A tyrosine lies on a run of β-strands in our target, a DUF3558 domain-containing protein from Nocardiopsis. Its ring and hydroxyl offer both a greasy surface and a hydrogen bond, amid serines, aspartates and arginines. Facing it is a helical minibinder of 74 residues.

Target sequence: MRGPGWAATAAAVVLVGGCSGEVELADRDSIDQFGVPALDLDAEHPCDLVPDATAVELGILHEDGSGSAQSDGNCYFTNRVDASVDVRVDRFDEDLATESAVAATVSAAFSGAEGREFASVEGYPGFTTAFPDSCDLLVATSDEHELFVQVSADDACDTAVEVARTVIANSPES

Starting binder: MSFEELKERFFDLKEEFFATTDLKEASKLMKQITDVYKQEEEYAEKYGVDPETMHKLGRFYRFAKYRYEFRNRR

Predicted starting complex, target first:
Amino acid sequence: MRGPGWAATAAAVVLVGGCSGEVELADRDSIDQFGVPALDLDAEHPCDLVPDATAVELGILHEDGSGSAQSDGNCYFTNRVDASVDVRVDRFDEDLATESAVAATVSAAFSGAEGREFASVEGYPGFTTAFPDSCDLLVATSDEHELFVQVSADDACDTAVEVARTVIANSPES
Amino acid sequence: MSFEELKERFFDLKEEFFATTDLKEASKLMKQITDVYKQEEEYAEKYGVDPETMHKLGRFYRFAKYRYEFRNRR
């Protein structure tokens, strides 16, 4: 017996990810068209975007605070048990002057690639790509920048979205 | 080297691997990570280790290996 949750899930997919919605989203090339402000992602100190206490609560960092590493533009987390996360801030290549990070992200989200699904994170356009034991999430946060989150964990795509929510919450507007 | 010491070295190497932007250093670290992972597998085969623990270590290994082979996926 199928419950109301199946009907609601199917309706949500049609209403949000339906053919007409996908066409309208595919035409967008500016973050303004998503009704959200451009974000100023901290590429120099990306670990500050996910404070250690939050990373512990998310289950991606060891409870004693060990298991993080930072380089220019990325922050790596692990709980050393069953989860690893890499958070990266990418500057979209400006040599593609006819295309924005938004347009590229939306185009990739609807490319039909296996395991790929459009994802809206706090209104920002993105997509997940699911693999058997990991998930990649890419989110356009301005016309020039992308947030890239890679997760190896149980429920990896859900974890990736929650990490991205945290990064967005801690990022100032441009 | 104990299994716990192998795991500590494994995770320390992974943290260094994710922290570096130098391709030569990343290559060295990936080889070291692979070597330690093989030692973990050998230890598990000889002495027995909880299969769930080895499954999770395998996921950690494949995560690093994938990052090394495919730096930017779209």
């Amino acid at each position: 017996m199928r419950g109301p949750g199946w009907a609601a899930t199917a309706a949500a997919v049609v209403l949000v990810g339906g053919c007409s919605g996908e066409v309208e989203l595919a035409d967008r090339d500016s973050i303004d068209q998503f009704g959200v402000p451009a974000l100023d992602l901290d590429a120099e100190h990306p670990c500050d975007l996910v404070p250690d206490a939050t990373a512990v609560e998310l289950g991606i960092l060891h409870e004693d605070g060990s298991g993080s590493a930072q380089s220019d533009g990325n922050c790596y987390f692990t709980n050393r048990v069953d989860a690893s996360v890499d958070v990266r801030v990418d500057r979209f290549d400006e040599d593609l002057a006819t295309e924005s990070a938004v347009a590229a992200t939306v185009s990739a989200a609807f490319s039909g690639a296996e395991g790929r699904e459009f994802a809206s994170v706090e209104g920002y356009p993105g997509f997940t790509t699911a693999f058997p034991d990991s998930c990649d999430l890419l989110v356009a946060t301005s016309d020039e920048h992308e947030l890239f989150v890679q997760v190896s964990a149980d429920d990896a795509c859900d974890t990736a979205v929650e990490v991205a929510r945290t990064v967005i919450a801690n990022s100032p507007e441009s | 080297m104990s299994f716990e010491e192998l795991k500590e070295r494994f995770f320390d190497l992974k943290e260094e691997f994710f922290a570096t932007t130098d391709l030569k250093e990343a290559s060295k670290l990936m080889k070291q990570i692979t070597d330690v992972y093989k030692q973990e597998e050998e230890y598990a085969e000889k002495y027995g280790v909880d299969p769930e623990t080895m499954h999770k270590l395998g996921r950690f290994y494949r995560f690093a290996k994938y990052r090394y082979e495919f730096r930017n996926r779209r």

Every structure and binding outcome here is a model's prediction, and none is a laboratory result.

That tyrosine is the target's Y76. At the start, the binder's first helix lies over it and the target's R80, while the third helix runs from the target's D82 loop across the strands carrying S84 and Q150 to S152. Each mutant is built from, and compared with, the best design so far, called the working design. All substitutions are in the binder.

## Positions 14, 15 and 55

Q: Is predicted binding lower or higher after K to R at position 14, E to M at 15 and H to K at 55?

A: Much higher. On the first helix, R14 keeps the lysine's hydrogen bond to target Y76. M15 gives up the glutamate's salt bridge to target R80 but extends its reach from G67 and Y76 to S68 and A69, a patch that plausibly suits a flexible, nonpolar chain. Position 55 has no lasting contact either way.

Elsewhere, binder T21 meets target D72, while binder D12 loses its bridge to R80. No substitution can take sole credit, and all three enter the working design.

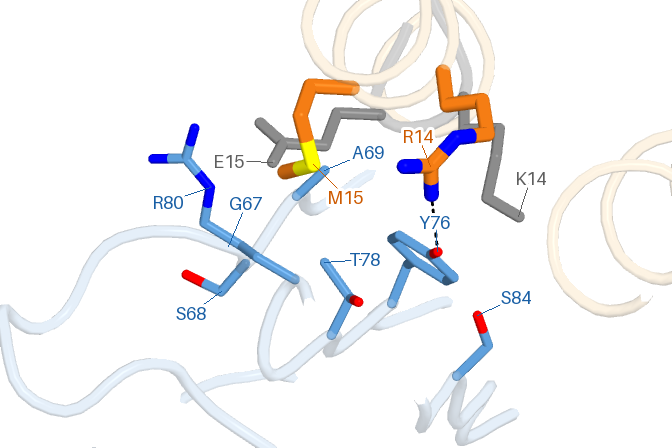
E to M at 15 and K to R at 14 near target G67, Y76 and R80, with old side chains gray, new ones orange and target residues blue. These views use one predicted model apiece and draw its polar contacts as dashes; a bond that most other predictions lack is treated as absent in the text.

## Asparagine at 63

Q: Does the mutant with F to N at position 63 retain less predicted affinity than the working design?

A: Yes, far less. From the third helix, F63 spreads across target Y76, S84 to D86 and Q150 to S152. Asparagine offers just a hydrogen bond to S84. Although many of these target residues are polar, covering them with a broad ring seems to be worth much more.

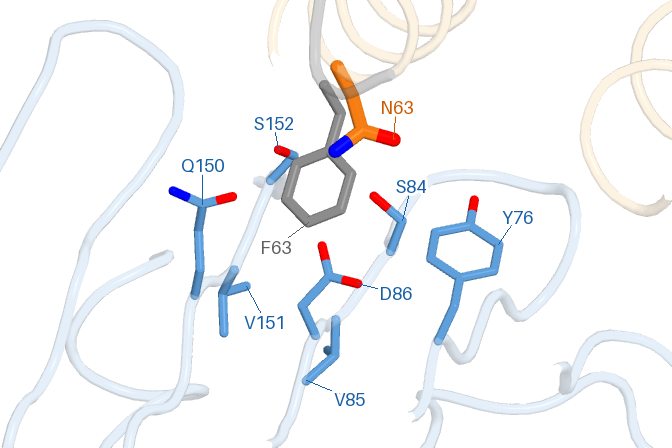
F to N at 63 among target Y76, S84 and S152.

## Positions 19 and 63

Q: If we swap in A to Y at position 19 and F to S at 63, does the modelled binder hold on any differently?

A: Yes, it loses much of its hold, and no reliable bound arrangement emerges. A19 only grazes target A69 to S71, while serine is far too small to cover the strands as F63 does. The ring's loss is the likelier cause, though the tyrosine's effect is hidden.

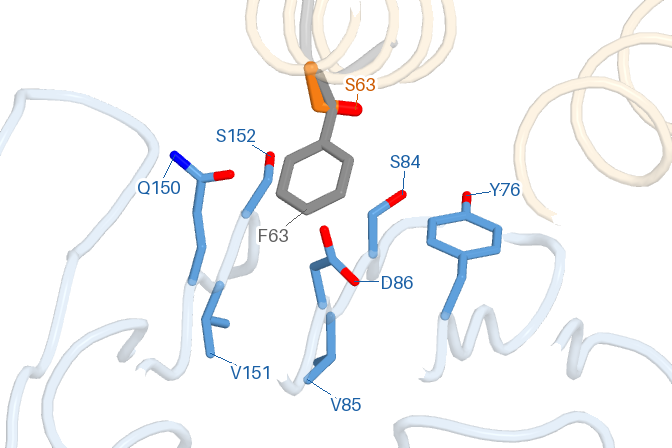
F to S at 63, overlaid on the earlier design's pose, with target Y76, S84 and Q150.

## Valine at 63

Q: I'm worried F to V at position 63 might wreck binding. Should I be?

A: Yes, binding is predicted to worsen sharply, leaving the binder's placement uncertain. Valine is hydrophobic, but short, branched and less comfortable in a helix. It probably cannot span target Y76 to S152, so greasiness alone seems insufficient.

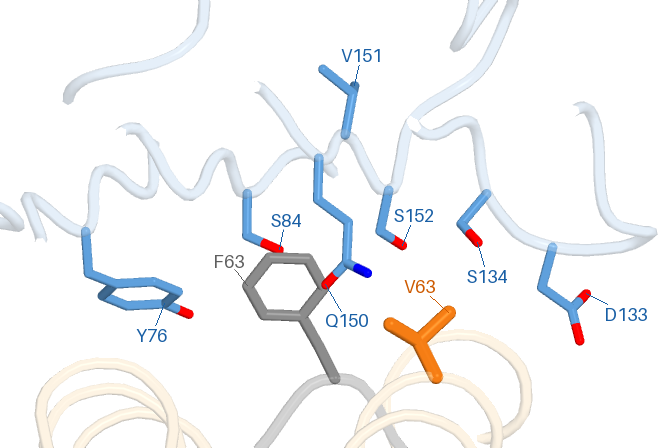
F to V at 63 near target Y76, S84 and S152.

## Positions 14, 59 and 63

Q: Compared with the working design, do R to F at position 14, R to K at 59 and F to V at 63 improve predicted binding?

A: No, it declines steeply, with no trustworthy complex. Phenylalanine cannot replace R14's hydrogen bond to target Y76, while lysine keeps the charge R59 presents to target D154. Valine at 63 is damaging alone, so we learn little about its companions.

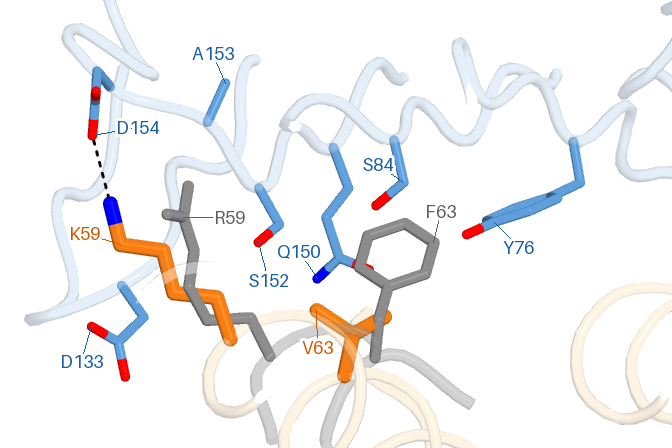
F to V at 63 and R to K at 59, with target S84, D133 and D154.

## Tyrosine at 59

Q: Does R to Y at position 59 render the modelled binder less effective?

A: Yes, much less, and it finds no dependable position. R59, on the third helix, rests against target D133 and A153, hydrogen-bonds to the A153 backbone and forms a salt bridge with D154. This acidic corner likely wants a positive charge, which tyrosine lacks.

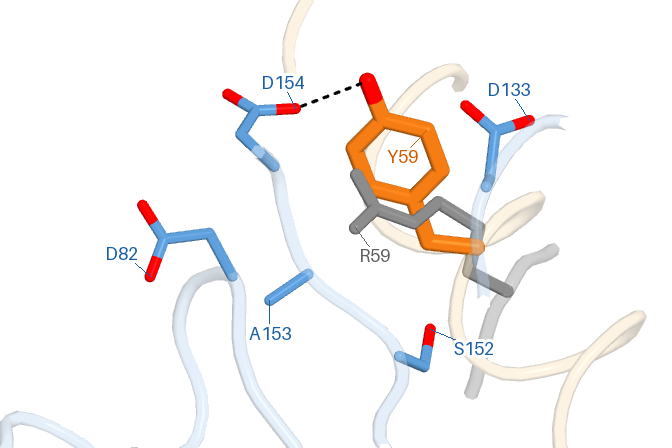
R to Y at 59 beside target D133, A153 and D154.

## Positions 63 and 67

Q: Is predicted binding lower or higher after F to M at position 63 and R to I at 67?

A: Far lower, with the docking unresolved. Methionine lacks the flat face that F63 lays on the strands. One helical turn along, R67 touches target N74 and pairs with D86, a salt bridge isoleucine cannot make. Either loss could be responsible.

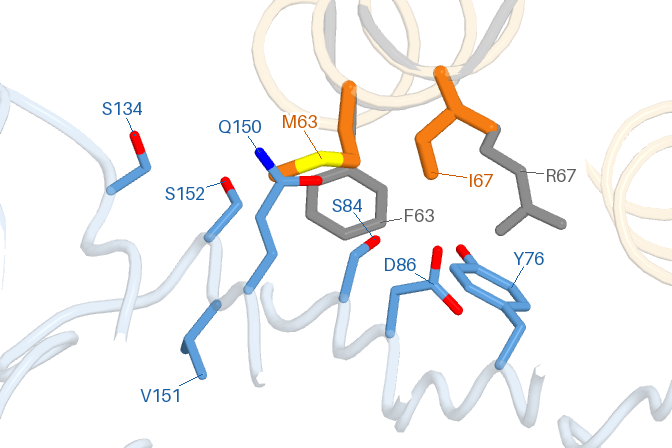
F to M at 63 and R to I at 67, overlaid on the earlier design's pose, with target Y76, S84 and D86.

## Positions 15, 60 and 63

Q: With M to E at position 15, F to I at 60 and F to N at 63, does the mutant retain less predicted affinity?

A: Yes, much less, and its bound structure is unclear. M15 covers the target's G67 to A69 stretch, and F60 leans on the target's R80 to D82 loop. Both change along with F63, whose replacement by asparagine could explain the drop by itself.

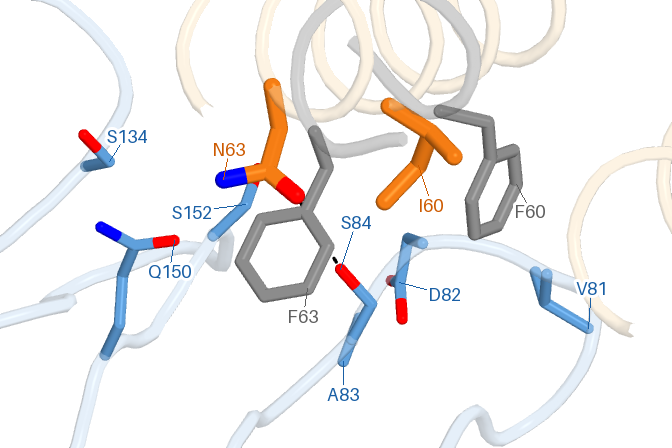
F to N at 63 and F to I at 60, with target V81, D82 and S84.

## Tyrosine at 18

Q: If we swap in F to Y at position 18, does the modelled binder hold on any differently?

A: Yes, it holds on better. Near the end of the first helix, the ring still sits against target Y76. Y18 and binder T20 each gain a hydrogen bond involving backbone with target S71. These may help anchor the helix end, though the new hydroxyl need not make them itself. Y18 joins the working design.

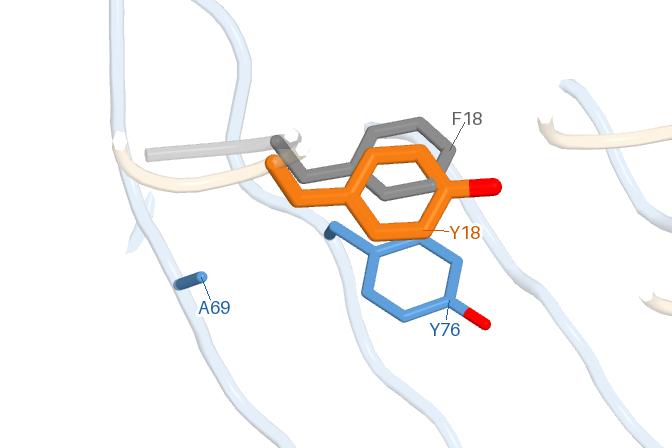
F to Y at 18 beside target A69 and Y76.

## Positions 56 and 63

Q: Should I worry that K to F at position 56 and F to N at 63 might wreck binding?

A: Yes, a large loss is predicted. F56 adds target V81 to the lysine's contact with D82, and binder R59 and F60 pick up contacts too. But N63 trades the ring's whole footprint for a hydrogen bond to target S152, and the gains nearby apparently cannot compensate.

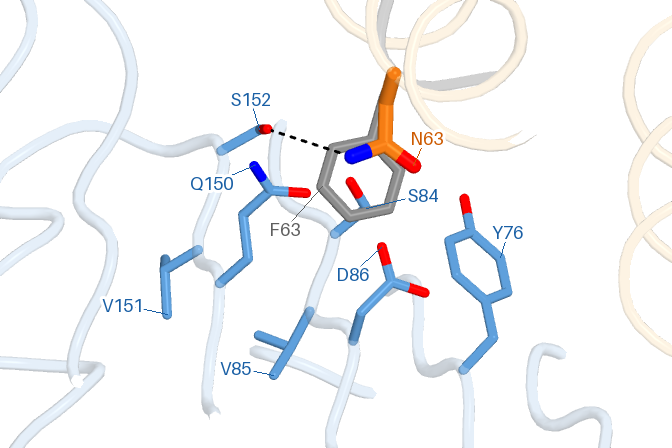
F to N at 63 with target Y76, Q150 and S152.

## Positions 18, 60 and 63

Q: Do Y to F at position 18, F to Y at 60 and F to T at 63 improve predicted binding over the working design?

A: No, it falls heavily, and no convincing complex forms. The first substitution undoes the gain near target S71, and the second adds a hydroxyl to the ring beside target V81. Threonine at 63, shaped much like valine, is the main suspect.

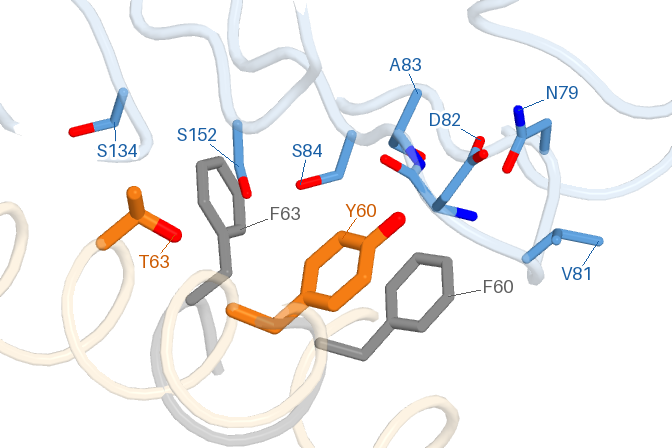
F to Y at 60 and F to T at 63, with target V81, D82 and S84.

## Positions 59 and 66

Q: Do R to Y at position 59 and Y to F at 66 make the modelled binder less effective?

A: Yes, far less. Y59 stays against target D133, but the salt bridge to D154 becomes a hydrogen bond. F66 only brushes target Q150, where the tyrosine sat snugly, and binder M15 loses target A69. The earlier result for Y59 alone points toward the missing charge.

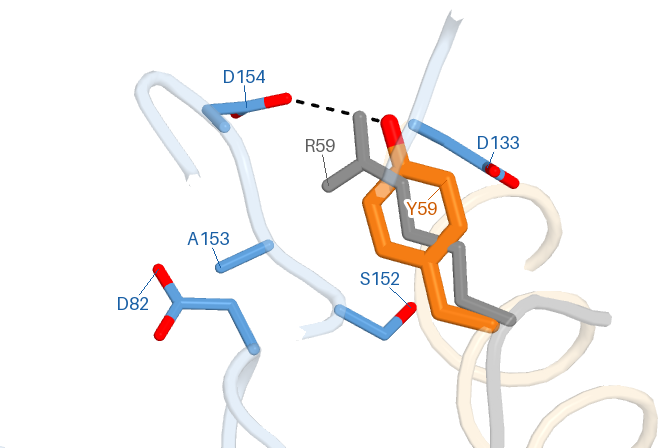
R to Y at 59 near target D133 and D154.

## Positions 11 and 67

Q: Is predicted binding lower or higher after F to Y at position 11 and R to H at 67?

A: Higher. Y11 keeps its ring against target R80 but loses G67. H67 replaces the salt bridge to target D86 with a hydrogen bond and drops N74. Histidine may be easier to fit near the target's positive R88, but the contacts don't explain the gain or divide the credit. Both substitutions enter the working design.

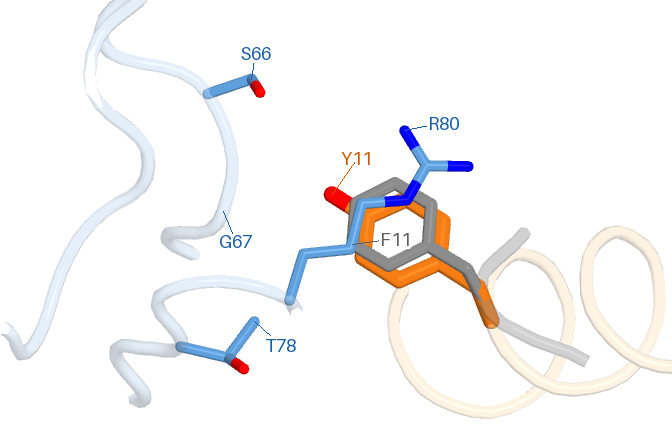
F to Y at 11 with target G67, T78 and R80.

## Glutamate at 14

Q: Does the mutant with R to E at position 14 retain less predicted affinity?

A: Yes, it retains less. The shorter glutamate hardly reaches target Y76, and the hydrogen bond goes. So do binder H67's bond to target D86 and binder R71's salt bridge to target D72. A negative charge may also be unwelcome on this aspartate-rich face.

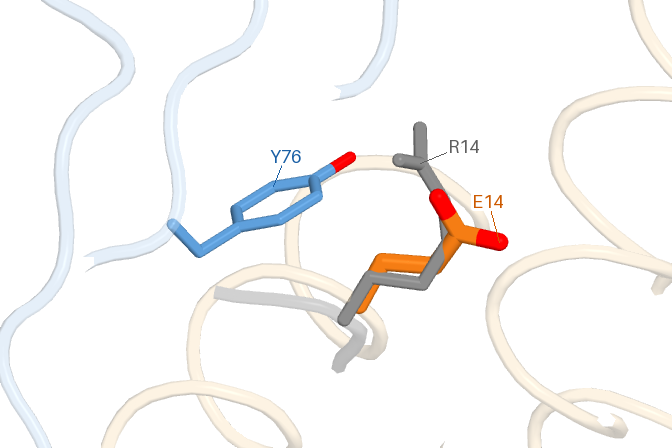
R to E at 14 beside target Y76.

## Leucine at 67

Q: If we swap in H to L at position 67, does the modelled binder hold on any differently?

A: Yes, its hold weakens greatly. Leucine cannot hydrogen-bond to target D86, and the binder shifts, leaving L67 skimming target F127 and L138. Binder R14, T20 and R71 lose their links to target Y76, S71 and D72. A polar partner for D86 seems to help keep the binder aligned.

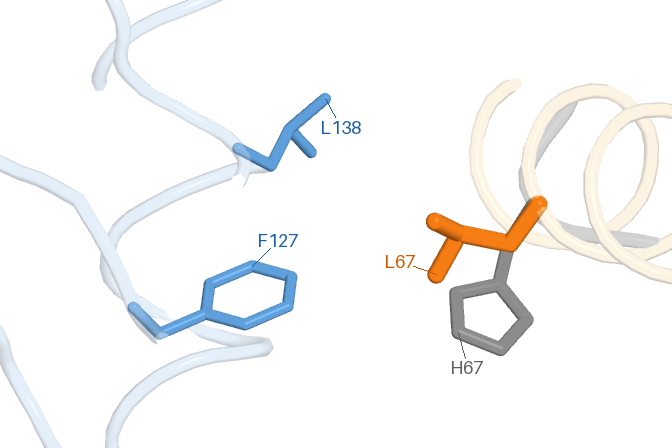
H to L at 67 near target F127 and L138, with the old binder overlaid on the new pose.

## Positions 15, 60 and 67

Q: Could M to E at position 15, F to A at 60 and H to R at 67 wreck binding?

A: Yes, it is predicted to suffer badly, with no settled placement. Positions 15 and 67, facing target Y76 and D86, revert to their starting residues, while alanine strips away the ring on the target's R80 to D82 loop. That loss may matter most, but it is not isolated.

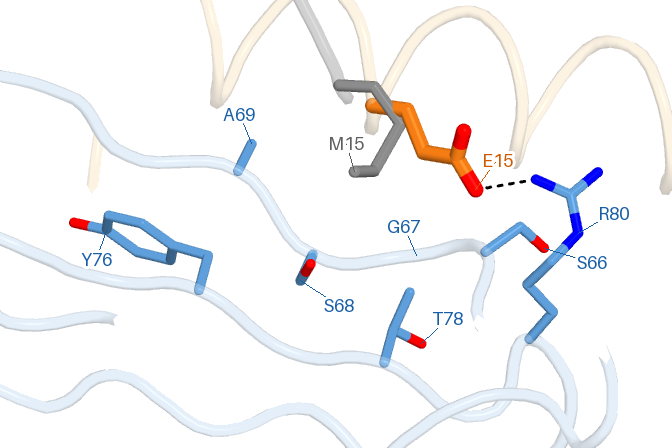
M to E at 15 among target G67, S68, Y76 and R80.

## Positions 11, 18 and 74

Q: Against the working design, do Y to A at position 11, Y to S at 18 and R to Q at 74 improve predicted binding?

A: No, it drops sharply, and the complex is uncertain. Glutamine removes a positive charge near target R88, which might ease repulsion. But the first helix loses its rings against target R80 and Y76, probably a much greater cost.

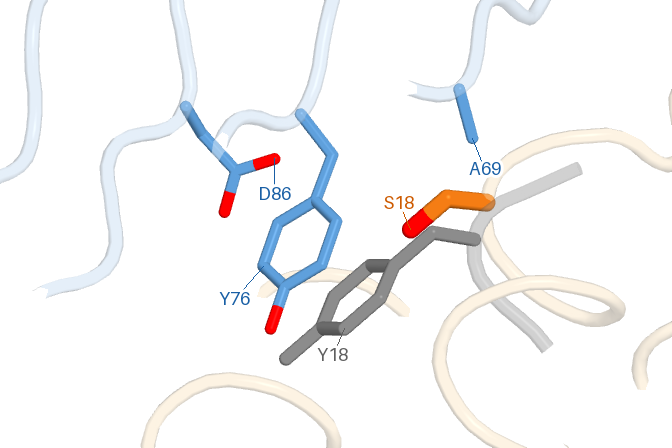
Y to S at 18 near target A69, Y76 and D86.

## What this target wants

The best design is the mutant that introduces Y11 and H67, also carrying R14, M15, Y18 and K55. It is predicted to bind far better than the start, with a confidently modelled interface.

Final binder: MSFEELKERFYDLRMEFYATTDLKEASKLMKQITDVYKQEEEYAEKYGVDPETMKKLGRFYRFAKYHYEFRNRR

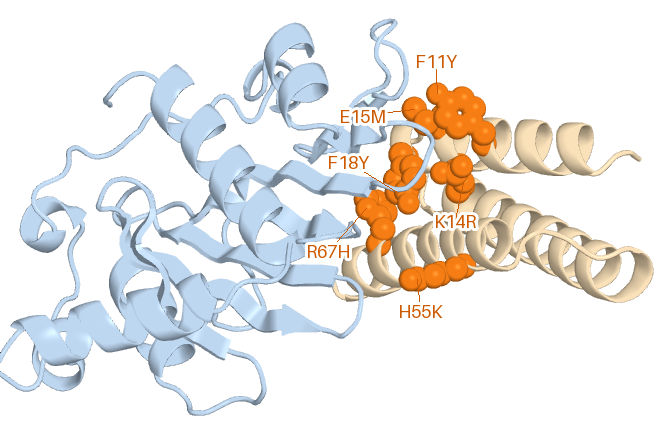
The final complex, with the target pale blue, the binder pale orange and side chains that differ from the start as orange spheres.

On the binder's third helix, the predictions favor phenylalanine at 63 across the strands, arginine at 59 beside target D133 and D154, and a polar partner for target D86, such as histidine, at 67. F60 on the target's V81 loop looks worth keeping, though it is never changed alone.

On the first helix, they favor tyrosine at 18 and a long hydrogen-bond donor such as arginine at 14, both against target Y76. Methionine at 15 and tyrosine at 11 belong to improved combinations, with their individual worth unknown.

The predictions argue against small or polar residues at 63, tyrosine at 59, leucine at 67 and glutamate at 14. Overall, they favor broad rings over this target's strands, with charged or polar partners for the surrounding aspartates.